# Side-chain requirements of an antibody against an Mth938-like domain-containing protein

The site on this Mth938-like domain-containing protein mixes nonpolar and charged chemistry across a set of strands and a neighbouring helical face. An antibody must cover its hydrophobic side chains while accommodating polar groups that are costly to strip of water.

Target sequence: MAVPKIDSYHFGMIVIDGRPYLRDVIIYPDRVEGKWWREEGHSVAPADVWEVLQSPPEVLVIGQGSAGRMEVPDETRQRLRQAGIEVIAEPTARACETYHRLCEKRRVVAALHLTC

Starting antibody Fv: VH: EVQLVESGGGLVQPGGSLRLSCAASGFTFELWPMHWVRQAPGKGLEWVAGILPLLEETYYADSVKGRFTISADTSKNTAYLQMNSLRAEDTAVYYCARDHPFSPGAMAYWGQGTLVTVSS VL: DIQMTQSPSSLSASVGDRVTITCRASQDIGGSLAWYQQKPGKAPKLLISWADILESGVPSRFSGSGSGTDFTLTISSLQPEDFATYYCQQVYSPPWTFGQGTKVEIK

Modelled complex:
């Protein structure tokens, strides 16, 4: 079973396995969740990554939006680290490149904010 | 193999119109932003216009807004630049280009360019 | 609009030289910068994205660095095929603006 492949990212749109997504996404090793919703639009709380915490990957790549404005608070980082997860938080286009480099080598989840 | 081929350049008088075409192949055309970038003789690069064909979203540089129209025909895998009210300062080689997959706005593929000369 | 200023406008160098070209943005653009090479009569070729990521097929003698407002393209050992004009481009926000170019000539 092949992991999902990001073909491209542009402001407000990501193409994964040839399919465009227009809302924030989480890419799991075996599926894409096309409707990643957060209580605070520019902040990631532990609840926003609850499924990641229940089935921890080696790496969680967080796309912080096109300008990197979405915050990953210390509480969330601590919870992820306690679960043994390496966190890489970057502007979303850079995060897509990081996912592309890692996704076949490690068990990686990517949570990507597509806009500001 | 990604290929972009521009056509439609030529000599035109000030105030005239010209339509440029960019024939694309080797990728799923509607999913990729396409751009026109121009270069006046002996000068640098200037982004002119862009389109994301799937969403029919268009955007323009201020220098051409209201005079130029970018469009796409997905059935022909072709982007167009309609240039109206041409001025001498529009004289340039016009390139079409496609975005980089992971750096929006960076242009990973370019055509060969087509020359537009606006002169009396 | 974000203005990009390259320096120098031109330089002369010999094969084997280390060449450094700088690019300054009029505001903080993070790492959202691309570098291009253009030879006479040819389209530009993308060399570097994200300020420091080499594009496929670009020789390892090319490197980019910088963040914020100040960026550098370095050619560690200039080769005959590297004589060209180089452009930086900000990709932080439209309009996608380019620097004025730096012409690298043989000494």

Residues were numbered sequentially along each chain, without an antibody numbering scheme. Each mutant was compared with the reference, the best design up to that point. All structures and binding effects were computed, and none has been tested experimentally.

## 1. Heavy-chain L54V/P104N

L54V/P104N was predicted to diminish binding. In CDR-H2, the shorter Val54 touched target Met13 instead of Pro20. In CDR-H3, Pro104 had bridged strand and helix through target Tyr9, His10 and Ala93; asparagine kept only His10 and added a hydrogen bond to the target's Phe11 backbone. That bond may not have repaid the lost packing.

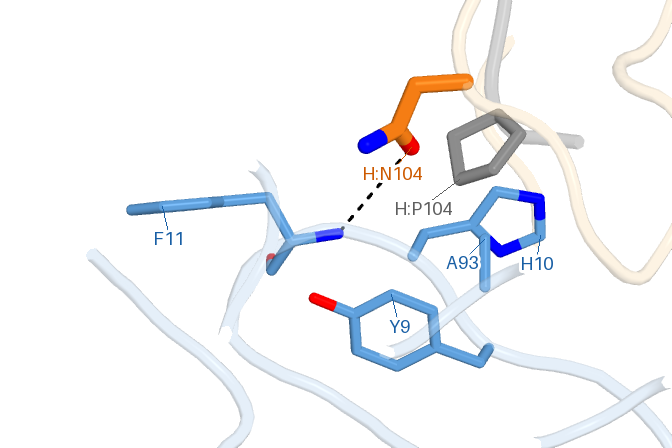
Heavy-chain P104N with target Tyr9, His10, Phe11 and Ala93 (old side chain gray, new orange, target blue). The close-ups each come from a single predicted structure, whose polar contacts are dashed; the text counts only contacts that most of the models share.

## 2. Heavy-chain L55V/F102W

Predicted affinity was far lower for L55V/F102W, and no reliable complex emerged. Heavy-chain Leu55 had rested on target Leu22, while Phe102 had lain among target Ile6, Asp7, Cys96, Glu97 and His100. Tryptophan may have been too bulky for that space, although shortening residue 55 could also have contributed.

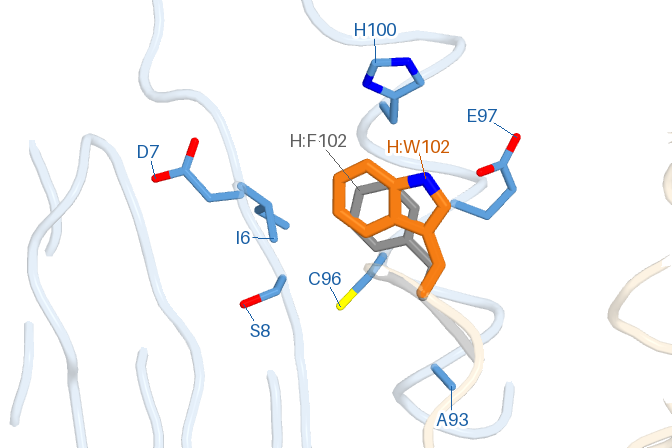
Heavy-chain F102W with target Ile6, Cys96, Glu97 and His100.

## 3. Heavy-chain L54F/light-chain Y92H

Heavy-chain L54F with light-chain Y92H was predicted to boost binding and became the reference. Leucine had reached target Pro20, whereas Phe54 spanned both Pro20 and Met13, and neighbouring Leu55 also gained Met13. Light-chain residue 92 lost only a glancing contact with target Ala67. Broader coverage of the nonpolar strand surface was the likelier explanation.

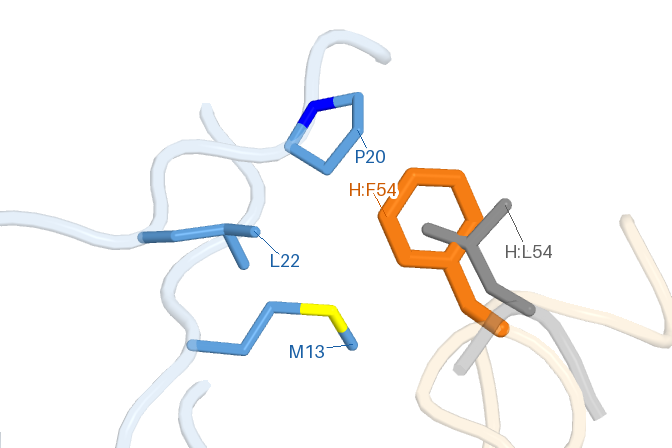
Heavy-chain L54F with target Met13, Pro20 and Leu22.

## 4. Heavy-chain P101I/light-chain D52E

Heavy-chain P101I with light-chain D52E scored far below the reference in predicted binding. Ile101 kept the backbone hydrogen bond to target Tyr9, but its packing shifted from Ser8 to Asp7. Glu52 formed a salt bridge with target Arg94, which aspartate had only grazed in this reference. Losing proline's constraint on CDR-H3 may have outweighed that gain.

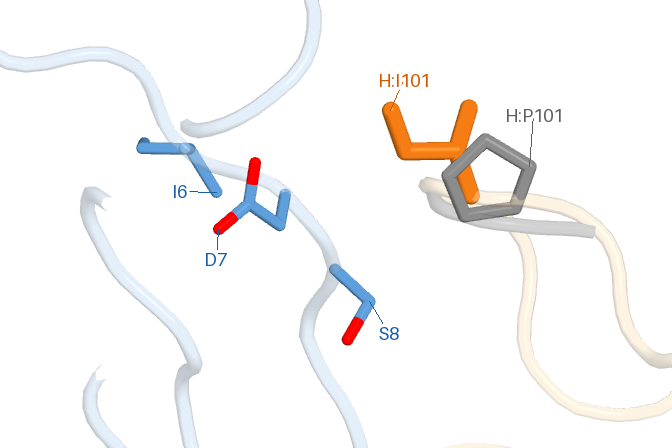
Heavy-chain P101I with target Ile6, Asp7 and Ser8.

## 5. Heavy-chain L31V/L55F

L31V/L55F was predicted to be strongly deleterious. In CDR-H1, Val31 kept target Val15 but exchanged Pro20 for Met13. Phe55 retained Met13 and lost Leu22, while heavy-chain Phe54 also came away from Pro20. Uncovering the target's Pro20 and Leu22 plausibly accounted for the decline.

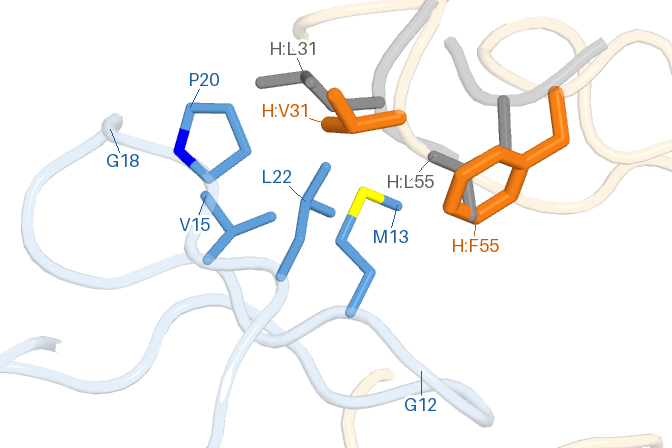
Heavy-chain L31V/L55F with target Met13, Val15, Pro20 and Leu22.

## 6. Heavy-chain L31D/light-chain I53Y

Combining heavy-chain L31D with light-chain I53Y was predicted to diminish binding sharply, leaving the binding mode uncertain. Leu31 had covered target Val15 and Pro20, a surface offering no partner for a carboxylate. Ile53, in CDR-L2, had lain against target Arg94 and Glu97, where tyrosine might have been too large. Either edit could have been responsible.

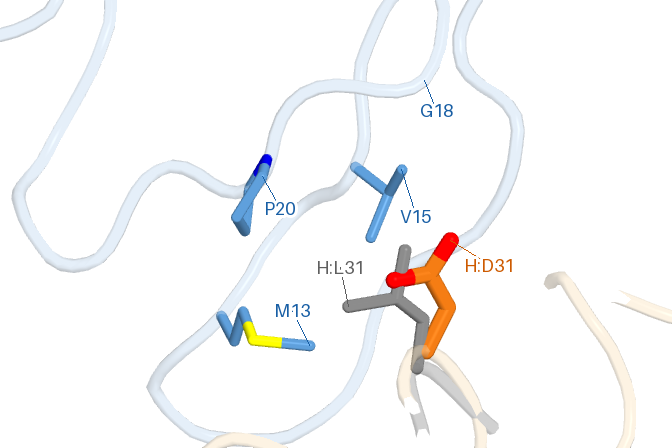
Heavy-chain L31D with target Val15 and Pro20.

## 7. Heavy-chain F102M/light-chain D52Y

For heavy-chain F102M with light-chain D52Y, predicted affinity was much lower, and the antibody could not be placed with confidence. Methionine, though hydrophobic, lacked the flat ring that had fitted between target Ile6 and the helix. Asp52 had contacted target Arg94 only marginally, but a bulky tyrosine there could have caused a separate problem.

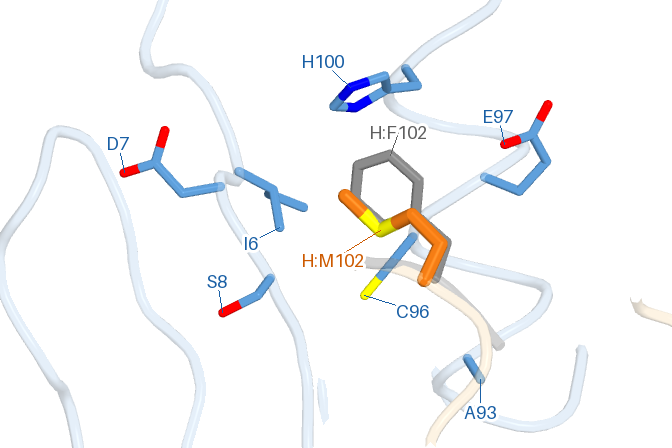
Heavy-chain F102M with target Ile6, Cys96, Glu97 and His100.

## 8. Heavy-chain L31F/P33T/D99E

L31F/P33T/D99E was predicted to be beneficial and was carried forward as the reference. Phe31 covered target Val15 and Pro20, as leucine had. Thr33 touched target His10 more lightly than proline, and residue 99 remained at its fringe, while heavy-chain Tyr59 gained a hydrogen bond to it. A better polar environment for this histidine may have helped, but no single edit could be credited.

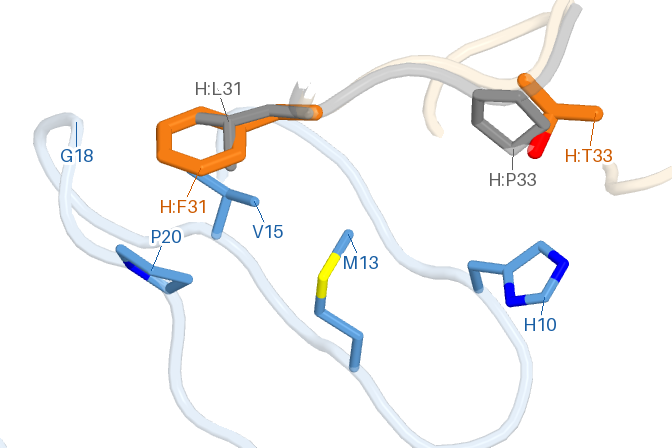
Heavy-chain L31F/P33T with target His10, Val15 and Pro20.

## 9. Heavy-chain F54L/P101E/A108G

F54L/P101E/A108G fell far below the reference in predicted affinity. Leu54 still reached target Met13 and Pro20, Glu101 preserved proline's contacts with Ser8 and Tyr9, and residue 108 stayed clear of the target. Target His10 traded some partners for others. These contacts explained little; removing a proline and adding a glycine may have loosened CDR-H3.

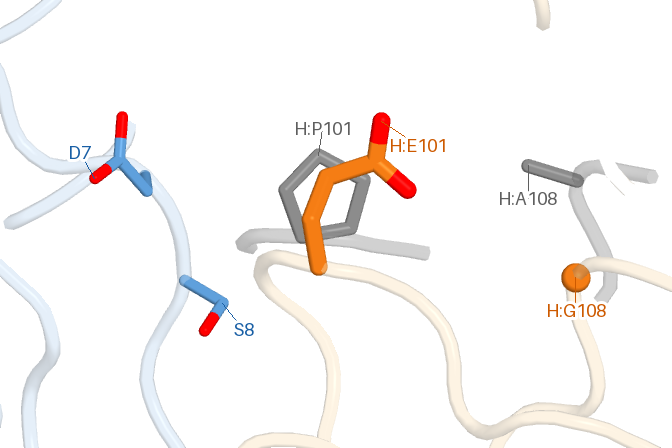
Heavy-chain P101E/A108G with target Asp7 and Ser8.

## 10. Heavy-chain F102K/light-chain I53Y

Heavy-chain F102K with light-chain I53Y was predicted to be highly deleterious and yielded no dependable structure. Lysine brought a charge to a position that had packed against target Ile6 and Cys96, and nearby Glu97 apparently did not compensate. Because I53Y had also appeared in mutant 6, it remained equally suspect.

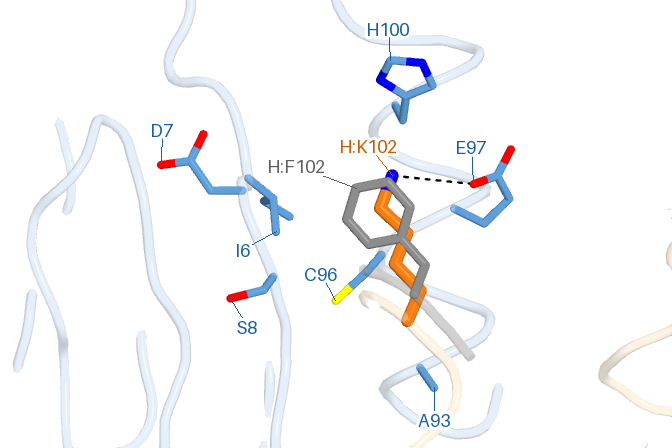
Heavy-chain F102K with target Ile6, Cys96, Glu97 and His100.

## 11. Heavy-chain F31L/light-chain H92Y

Heavy-chain F31L with light-chain H92Y was predicted to be about neutral, so the reference was kept. Leu31 covered target Val15 and Pro20 just as phenylalanine had, and neither light-chain residue 92 made lasting contact. Unless these reversions cancelled each other, the earlier gains probably arose from L54F and from P33T, D99E or both.

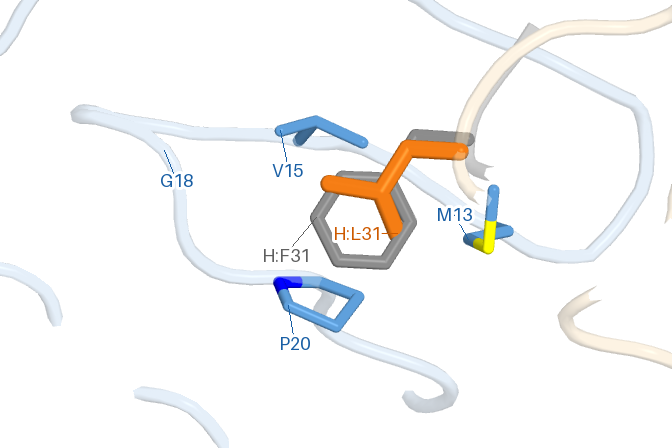
Heavy-chain F31L with target Val15 and Pro20.

## 12. Heavy-chain F31Y/P101L

Predicted affinity was markedly lower with F31Y/P101L. Tyr31 kept target Val15 and Pro20, adding Met13 and a backbone hydrogen bond to His10. Leu101 retained the contacts with target Ser8 and Tyr9. The contacts therefore gave no clear reason, although the loss of heavy-chain Pro101 had again accompanied a decline.

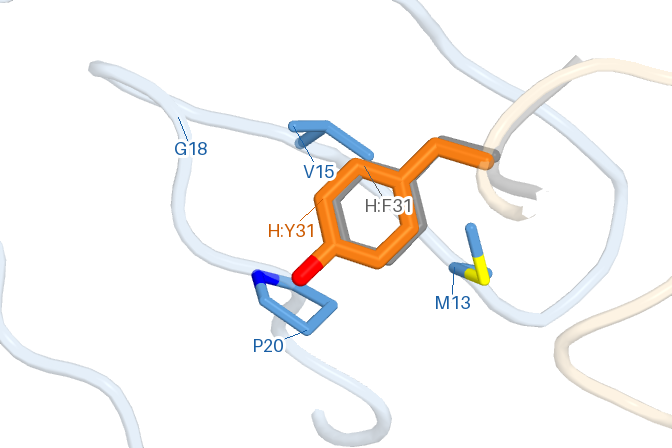
Heavy-chain F31Y with target Met13, Val15 and Pro20.

## 13. Heavy-chain F54Y/P101E

F54Y/P101E was predicted to diminish binding. Tyr54 extended phenylalanine's coverage of target Met13 and Pro20 to Leu22, while Glu101 kept the Tyr9 backbone bond but left Ser8. The penalty was milder than in mutant 9, which shared P101E. An aromatic residue 54 may have helped, as may the retention of heavy-chain Ala108.

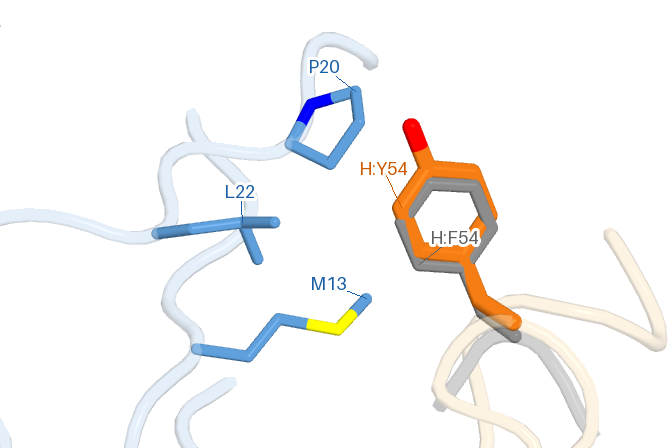
Heavy-chain F54Y with target Met13, Pro20 and Leu22.

## 14. Heavy-chain A108D/light-chain D52S

Heavy-chain A108D with light-chain D52S scored above the reference in predicted binding and replaced it. Serine gave up the salt bridge that Asp52 had made with target Arg94 in that reference, and neither new residue contacted the target steadily. Elsewhere, heavy-chain Tyr59 lost its bond to target His10, but the Phe31 backbone gained hydrogen bonds to Ser8 and His10, and Trp32 reached Asp7. The benefit thus appeared indirect, perhaps a closer seating of CDR-H1.

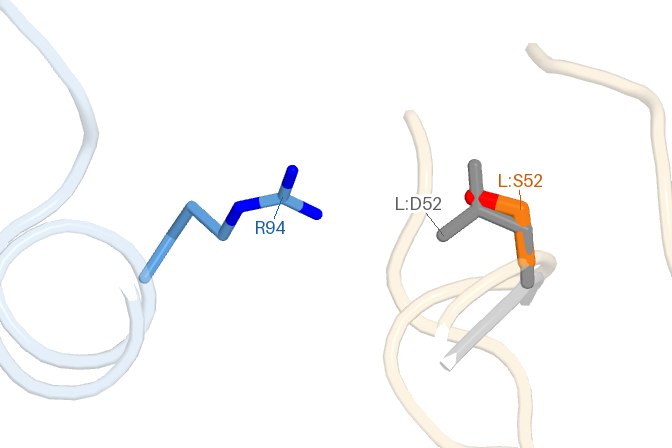
Light-chain D52S with target Arg94.

## 15. Heavy-chain F54S/light-chain W50L/L54V

Heavy-chain F54S with light-chain W50L/L54V was predicted to diminish binding severely, and no credible complex was obtained. Heavy-chain Phe54 had covered target Met13 and Pro20, and light-chain Trp50 had covered Ala93 and Arg94; light-chain Leu54 had made no steady contact. Removing a ring from each side of the site probably sacrificed too much packing.

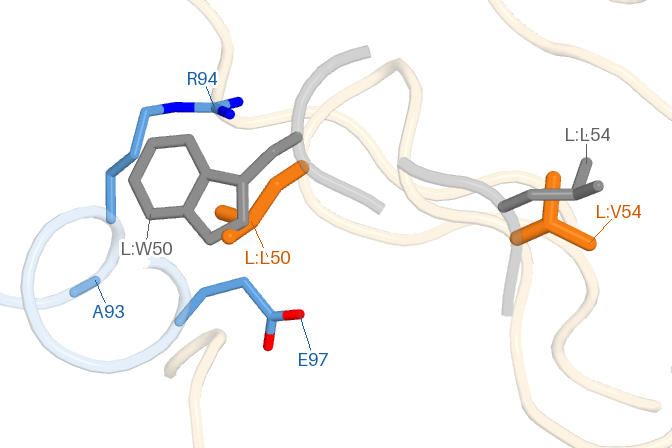
Light-chain W50L/L54V with target Ala93, Arg94 and Glu97.

## The resulting design

Mutant 14 was the best design overall, with a confidently modelled interface and predicted affinity far higher than at the start. It carried heavy-chain L31F/P33T/L54F/D99E/A108D and light-chain D52S/Y92H.

Final sequence: VH: EVQLVESGGGLVQPGGSLRLSCAASGFTFEFWTMHWVRQAPGKGLEWVAGILPFLEETYYADSVKGRFTISADTSKNTAYLQMNSLRAEDTAVYYCAREHPFSPGAMDYWGQGTLVTVSS VL: DIQMTQSPSSLSASVGDRVTITCRASQDIGGSLAWYQQKPGKAPKLLISWASILESGVPSRFSGSGSGTDFTLTISSLQPEDFATYYCQQVHSPPWTFGQGTKVEIK

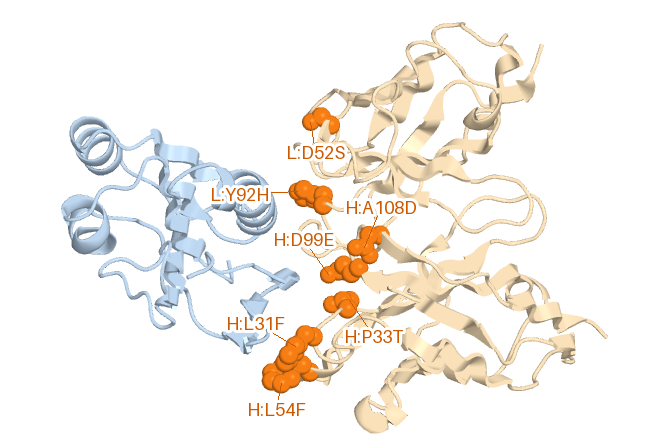
The final complex, with the target pale blue, the antibody pale orange and side chains that differ from the start as orange spheres.

On the target's strands, the predictions favored hydrophobic cover for Met13, Val15 and Pro20: leucine or phenylalanine at heavy-chain 31, phenylalanine at 54 and leucine at 55. Target His10 was accommodated by packing from heavy-chain Leu52 and hydrogen bonds from Thr33 and the Phe31 backbone.

In CDR-H3, they favored Pro101 along target Ser8 and Tyr9, Phe102 between Ile6 and the helix, and Pro104 against Ala93. Light-chain Trp50 and Ile53 completed the cover of the helix, where a salt bridge to Arg94 appeared dispensable.

Although every edit was tested in combination, the predictions argued against replacing heavy-chain Pro101 or Phe102, placing small or charged residues over the nonpolar strand surface, shrinking light-chain Trp50, or enlarging light-chain Ile53 to tyrosine.